# Designing a minibinder for flavin reductase

The target is flavin reductase from Pseudomonadota.

Target sequence: MVDINAFRDGMAMLASAVTVVTTGGPHGRAGFTATAVSSVTDQPPTLLVCMNRASYAHPMFTGNGTLCVNVLASDQQSVSGLFADRNVTMDERFARVGWQTLETGSPALDDALVSFDCRIVHTADFGSHSVFFCEVEAICQGEAHDGLVYFDRAYHGVGDADVVTA

Starting binder sequence: MSYYYLFDGSGNLISSGLAEDYEEVDGSIAVIANREISEEEALRERNFYDLNFGNNDTDEPVVVEVKR

Folding the sequences together gives this model.
């Protein structure tokens, strides 16, 4: 087994989009800041989300069976912090941001770069986490262009000025 | 020697000192390092873990070890 500190150091160098993953429905409204999100396939359009099973919000996601992946814009670092702040209740988090629903009842956050509104079609548990495989039901594109990225243990904005030329 | 840096659920430093003096606090994340590090370095370790693996709203205390 590899050294856990080496694994964490390596993962810190994997530049990741910062997202807020939300759910809403009969089991309640919840959301958390996440970087463990990836496309899976486009046949059908499917993404995955990894979620810590120890979260008290985890039963709300599995119970509702839906989630929305909100890809944050570079100026939404405060939204990232809000949805990672364990001292802020779910009701307060959603009171401090604008949001609307699309198809599933899961909140699509205003001003996000893009929101992917999804049904959870499969869940695989591994170690401390669940992997939710999520079929995309609706997409809302925002107006912002620059993304929020986590890399080298810090937030970065990425936009047109950062384009690397061939 | 090892040192601890204890953060609340919002990322505020609650206390720090020698690791032998560390006491668990519900809802906190502790960084325990094999050398003295700055509060800023400790916060970066705490935040990376929380964003990448933590992503949870629990009272369970979490320890993040730094051995570099």
């Amino acid at each position: 087994m590899v050294d856990i500190n080496a694994f964490r150091d390596g993962m810190a160098m994997l530049a990741s989009a910062v997202t807020v993953v939300t759910t809403g429905g009969p089991h309640g409204r919840a959301g958390f800041t996440a970087t463990a999100v990836s496309s899976v396939t486009d046949q059908p359009p499917t993404l995955l989300v990894c979620m810590n099973r120890a979260s008290y919000a985890h039963p709300m996601f599995t119970g509702n069976g839906t989630l929305c992946v909100n890809v944050l814009a570079s100026d939404q670092q405060s939204v990232s912090g809000l949805f990672a702040d364990r001292n802020v209740t779910m009701d307060e988090r959603f009171a401090r941001v604008g949001w609307q629903t699309l198809e599933t009842g899961s909140p699509a956050l205003d001003d996000a770069l893009v929101s992917f509104d999804c049904r959870i079609v499969h869940t695989a548990d591994f170690g401390s986490h669940s992997v939710f495989f999520c079929e995309v039901e609706a997409i809302c594109q925002g107006e912002a262009h620059d993304g929020l990225v986590y890399f080298d243990r810090a937030y970065h904005g990425v936009g047109d000025a950062d384009v690397v030329t061939a | 020697m090892s040192y601890y840096y204890l953060f609340d659920g919002s990322g505020n430093l609650i206390s720090s000192g020698l690791a032998e003096d560390y006491e668990e606090v519900d809802g906190s994340i502790a960084v325990i390092a094999n050398r003295e590090i700055s509060e800023e370095e400790a916060l970066r370790e705490r935040n990376f873990y929380d964003l990448n693996f933590g992503n949870n709203d629990t009272d369970e205390p979490v320890v993040v070890e730094v051995k570099r």

All structures and effects described here come from a prediction model and may not reflect real binding.

## The binder's helix and the loop beyond it

Problem: Quick sanity check on E60M with V64D: predicted gain, loss, or wash?

Solution: A predicted loss, so the starting design remains the parent. In the binder's loop, M60 merely grazes the target, as E60 did. On the next strand, D64 trades a faint touch on target R8 for a salt bridge with target R86. Binder N56 and T58 lose some packing, which may outweigh the new bridge.

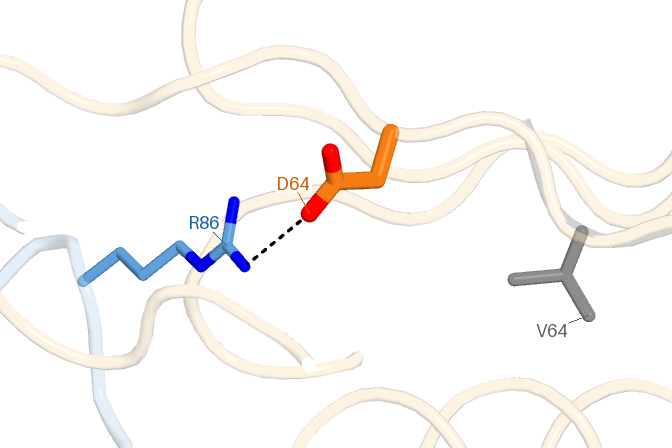
V64D near target R86, with the old binder laid onto the new pose; close-ups show old side chains in gray, new ones in orange and target residues in blue. Here and below, any dashes link polar atoms that lie close in one sampled model; the discussion ignores those that don't recur across predictions.

Problem: Describe the change in predicted affinity resulting from F48V with T58N.

Solution: Predicted affinity falls sharply. From the binder's helix, F48 lies against target R8, M11, A12, Y150 and R153; the smaller valine reaches only A12 and R153. In the loop, N58 adds a hydrogen bond to the backbone of target A54. Losing the broad aromatic contact is the likelier cause.

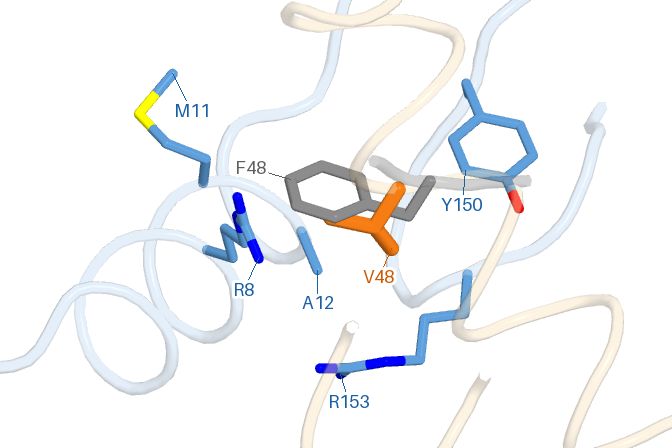
F48V with target R8, M11, A12, Y150 and R153.

Problem: Is the Y49R, D57P mutant predicted to be the better binder?

Solution: No, it is predicted far worse, and the model cannot place it reliably. In the parent, helix residue Y49 rests on target R8, while loop residue D57 pairs backbones with target Y56 and forms a salt bridge with target R93. Arginine could repel R8, and proline has neither a backbone NH nor a charge.

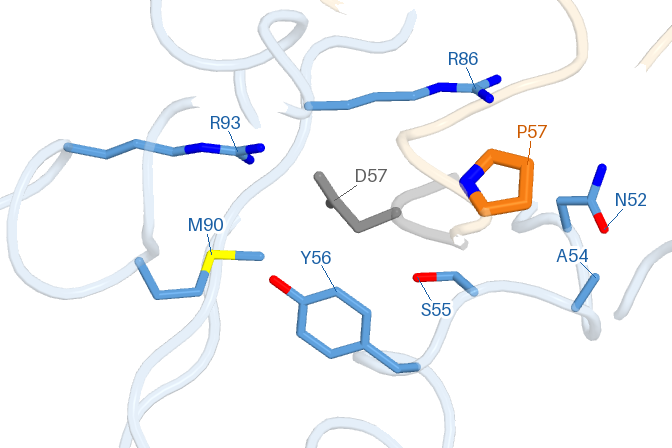
D57P laid onto the parent's pose, with target N52, A54, S55, Y56, R86, M90 and R93.

Problem: What happens to binding in the N56V, D57A mutant?

Solution: It likely drops steeply. Binder V56 still rests on target S55 but loses the asparagine's contacts with target N52 and R86. Binder A57 gives up target Y56 and R93. This stretch of loop seems to need polar side chains.

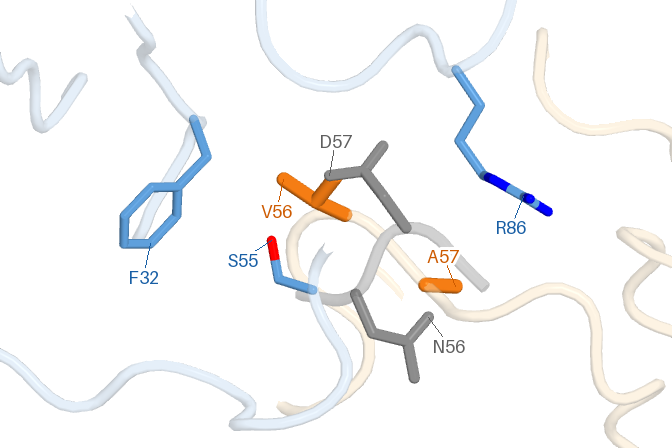
N56V and D57A with target F32, S55 and R86, the old binder laid onto the new pose.

Problem: Might you tell me whether F53M with R68E makes a weaker or a stronger binder?

Solution: A weaker one is predicted. Binder F53, in the helix, packs against target F7; methionine loses that and the backbone hydrogen bond to target N52, keeping the one to target H129. At the binder's tail, charge reversal removes R68's salt bridge with target D9. Either mutation could be responsible.

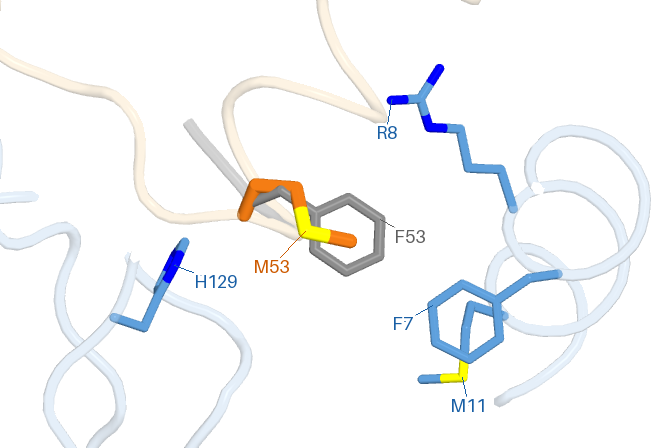
F53M with target F7, R8, M11 and H129.

Problem: Is R44P with E45P an upgrade over the parent for binding?

Solution: No, it is a large predicted downgrade, with no dependable pose. Both original residues lean on target R153, and E45 pairs with its charge. Consecutive prolines remove that pairing and probably distort the binder's helix.

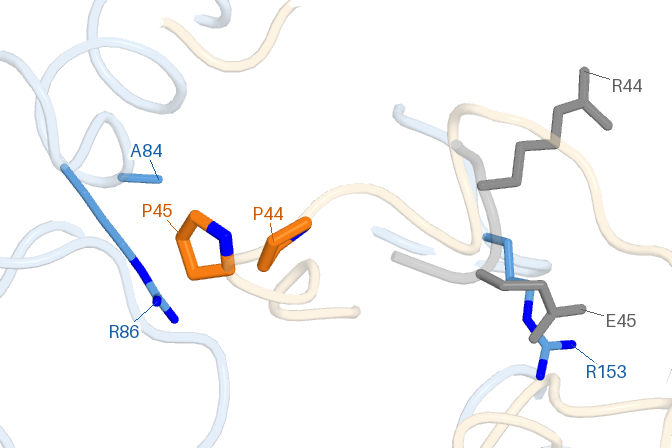
R44P and E45P laid onto the parent's pose, with target A84, R86 and R153.

## Around position 55 and its flanks

Problem: Quick check on G9A with N55D: predicted gain, loss, or wash?

Solution: A predicted loss. In an early binder loop, A9 keeps glycine's backbone bond with target R86 and adds packing there. Binder D55 settles against target S55, abandoning the asparagine's contacts with target F32 and N52. Binder D57 also loses its bridge to target R93, so the loop may be sitting less well.

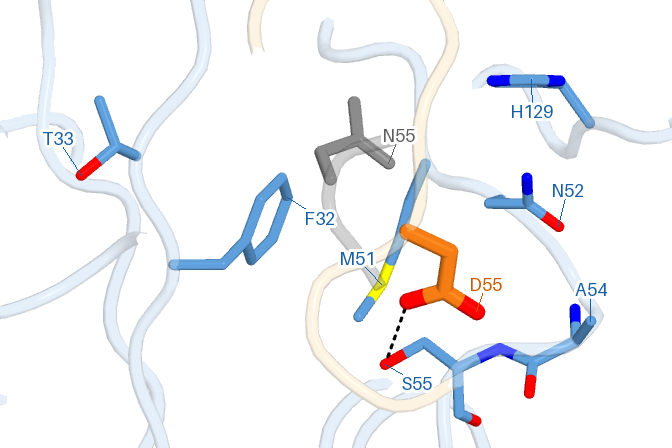
N55D with target F32, T33, M51, N52, A54, S55 and H129.

Problem: How does predicted affinity change with N55D and T58S?

Solution: It rises, and this mutant becomes the parent. This time binder D55 packs against target N52 and A54 and forms a salt bridge with target R86. Binder S58 only brushes the surface, where threonine packed on target A54 and S55. The bridge plausibly helps, but the previous mutant suggests that aspartate's value depends on the accompanying mutation.

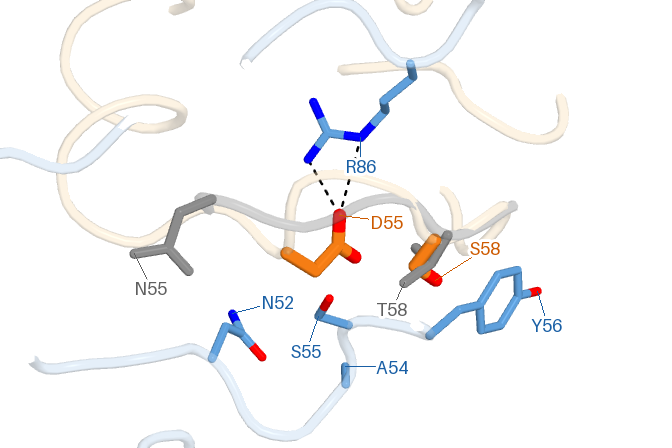
N55D and T58S with target N52, A54, S55, Y56 and R86, the old binder laid onto the new pose.

Problem: Is the R44K, N56S mutant predicted to be the better binder?

Solution: Yes, predicted better, and both mutations carry forward. Binder K44 lies against target R153 as arginine did. Binder S56 gives up packing on target F32 and bonds to target R93 through its backbone. Binder D55 and S58 gain packing on target S55 and Y56, respectively, so the smaller serine may let the loop settle closer.

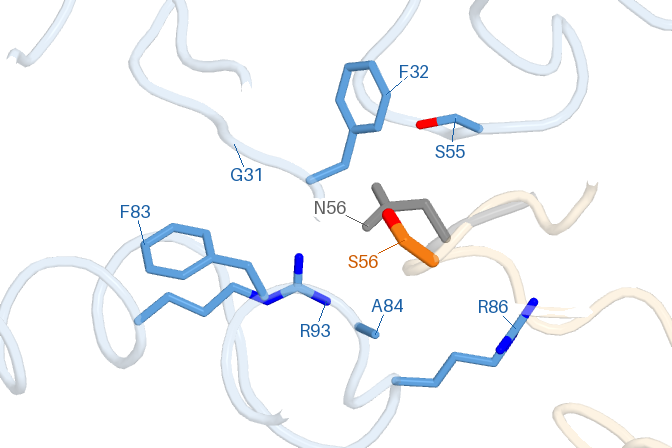
N56S with target G31, F32, S55, F83, A84, R86 and R93.

Problem: What happens to binding in the K44W, V64E mutant?

Solution: It likely falls a long way, and no trustworthy pose emerges. Bulky tryptophan may not fit where the flexible lysine meets target R153. Binder V64 hardly meets target R8, so its contacts say little about glutamate's effect.

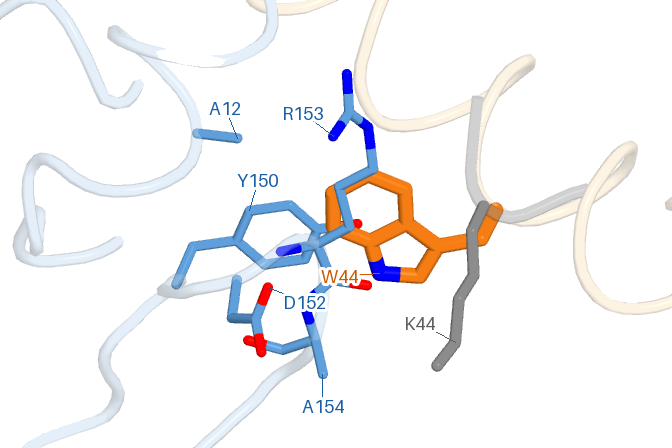
K44W laid onto the parent's pose, with target A12, Y150, D152, R153 and A154.

Problem: Could you tell me whether D55N with S56D weakens or strengthens binding?

Solution: It is predicted to weaken it. The loop's negative charge moves along by one residue: binder position 55 loses its salt bridge with target R86, and D56 gains one with target R93. Binder D59 loses a backbone bond to target Y56. The placement of the charge appears to matter.

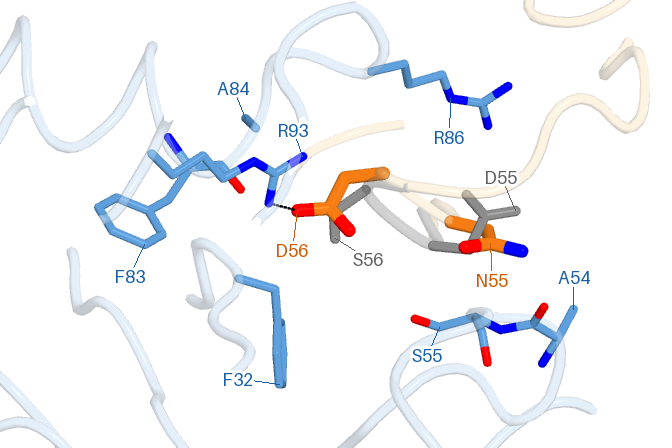
D55N and S56D with target F32, A54, S55, F83, A84, R86 and R93.

Problem: Is L51V with N52T an upgrade over the parent?

Solution: No, it is a large predicted downgrade. Binder V51 keeps target Y150 but shifts from target T33 to T35, while binder T52 loses the asparagine's hydrogen bond to T35. Both new residues branch near the backbone, which suits a helix poorly. That may unsettle the following loop, where D55 loses its bridge to target R86.

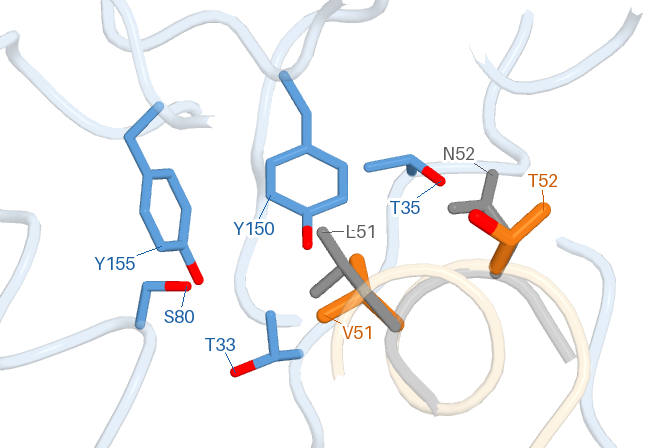
L51V and N52T with target T33, T35, S80, Y150 and Y155.

Problem: Quick check on D57S with K67R: predicted gain, loss, or wash?

Solution: A large predicted loss. In this parent, binder D57 hydrogen-bonds to target S55, Y56 and A57 and packs against target M90. Serine loses A57 and M90, and binder D55's bridge to target R86 also goes. At the tail, R67 exchanges a backbone bond to target N5 for a salt bridge with target D3. The thinner loop network is the likelier culprit.

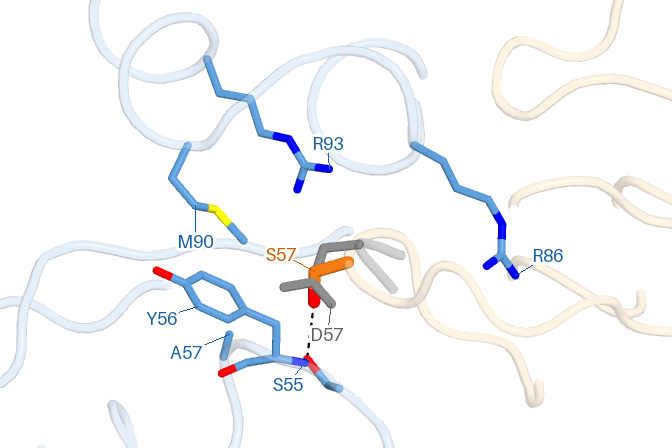
D57S with target S55, Y56, A57, R86, M90 and R93.

## Near target R86 and R8

Problem: Describe the change in predicted affinity resulting from D50L with V62I.

Solution: Predicted affinity rises, making this the new parent. In the helix, L50 surrenders aspartate's salt bridge with target R86 and just skims target A84. On the strand, I62 packs against R86, where valine had no steady contact. The backbones of binder G27 and D55 now bond to R86 too. Enclosing this arginine may be worth more than an extra charge partner.

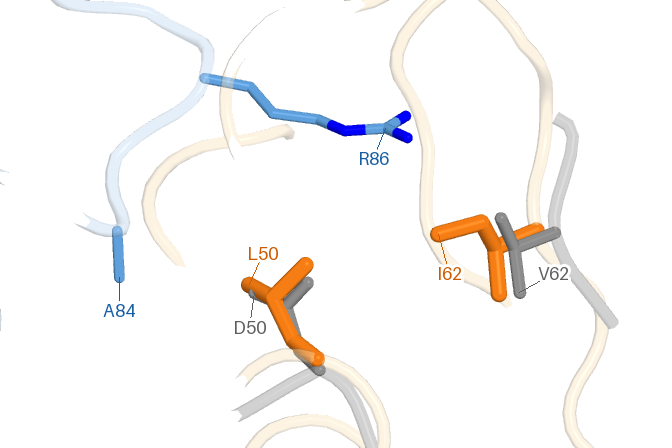
D50L and V62I with target A84 and R86.

Problem: Is the I29V, Y49N mutant predicted to be the better binder?

Solution: No, predicted far worse. Shortening binder strand residue I29 nearly removes its packing on target R86, and binder G27's bond to R86 disappears. Binder N49 offers target R8 a hydrogen bond in place of a ring. Both arginines seem to favor broad packing, though the two effects cannot be separated.

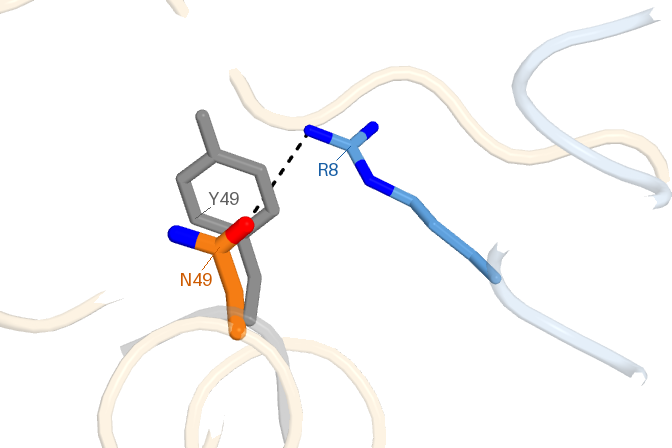
Y49N with target R8.

Problem: What happens to binding in the F48Q, E60D mutant?

Solution: It likely goes down. Binder D60 preserves the backbone bond to target R86. Binder Q48 retains target A12, Y150 and R153 and bonds to the backbone of target R8, but no longer packs on R8 or M11. Like valine, it probably covers this patch less well than phenylalanine.

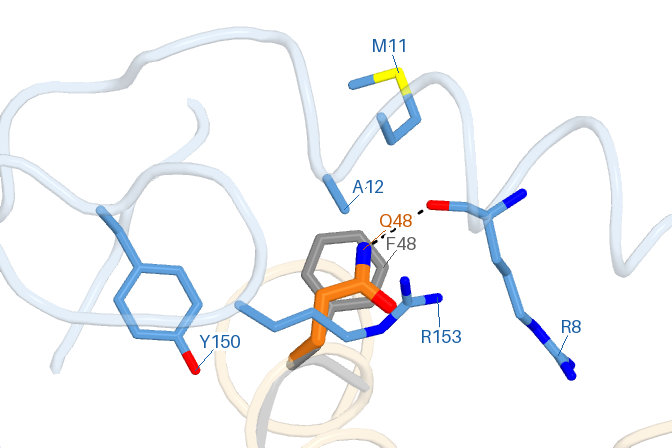
F48Q with target R8, M11, A12, Y150 and R153.

Problem: Might you tell me whether G27Q with G54Q makes a weaker or a stronger binder?

Solution: A much weaker one is predicted. Binder Q27 loses glycine's backbone bond to target R86, while Q54, like glycine, scarcely reaches target N52. Binder D55 and S56 lose backbone bonds to target R86 and R93, respectively. One or both loops may need glycine's small size and flexibility.

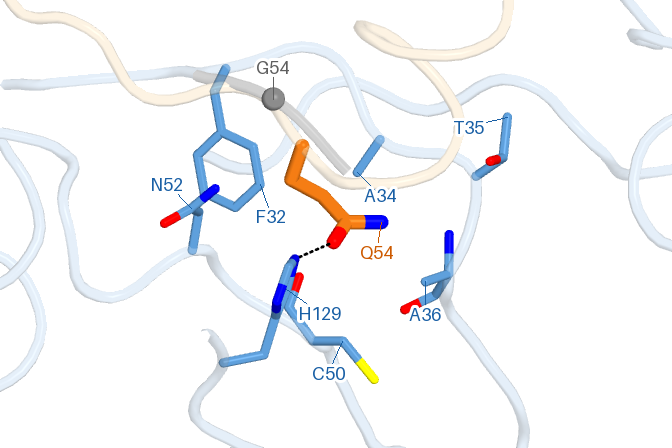
G54Q with target F32, A34, T35, A36, C50, N52 and H129, the old binder laid onto the new pose.

## What this target wants

The best design carries R44K, D50L, N55D, N56S, T58S and V62I. It is predicted to bind far better than the start, with a confidently modelled interface.

Final binder sequence: MSYYYLFDGSGNLISSGLAEDYEEVDGSIAVIANREISEEEALKERNFYLLNFGDSDSDEPIVVEVKR

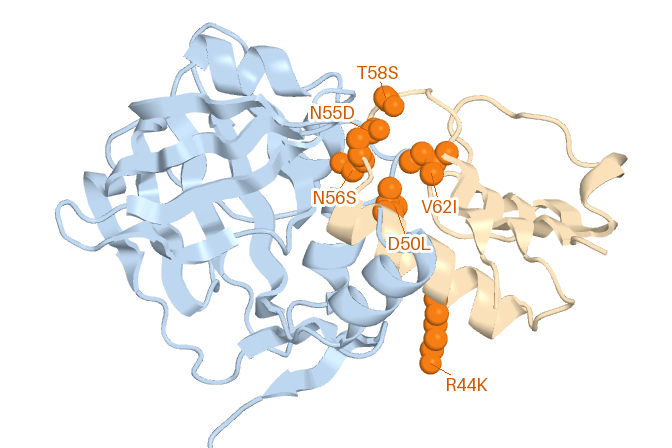
The final complex, with the target in pale blue, the binder in pale orange and side chains that differ from the start as orange spheres.

Because the mutations came in pairs, preferences at single positions are inferences. On the binder's helix, the predictions favor aromatics: F48 across the target patch from R8 to R153, Y49 on target R8 and F53 on target F7. Alongside them, L51 packs on target Y150 and Y155, N52 hydrogen-bonds to target T35, and E45 pairs with target R153.

The predictions also favor surrounding target R86 with aliphatic packing from binder I29 and I62, a negative charge from D55, and backbone bonds from G9, G27 and E60. The loop after the helix does best with glycine at 54, small serines at 56 and 58, and aspartate at 57 against target S55, Y56 and A57.

The predictions argue against prolines in the helix or at 57, bulk at 27, 44 or 54, and trimming the side chains that pack on the target. A new salt bridge is not enough when the surrounding fit is lost.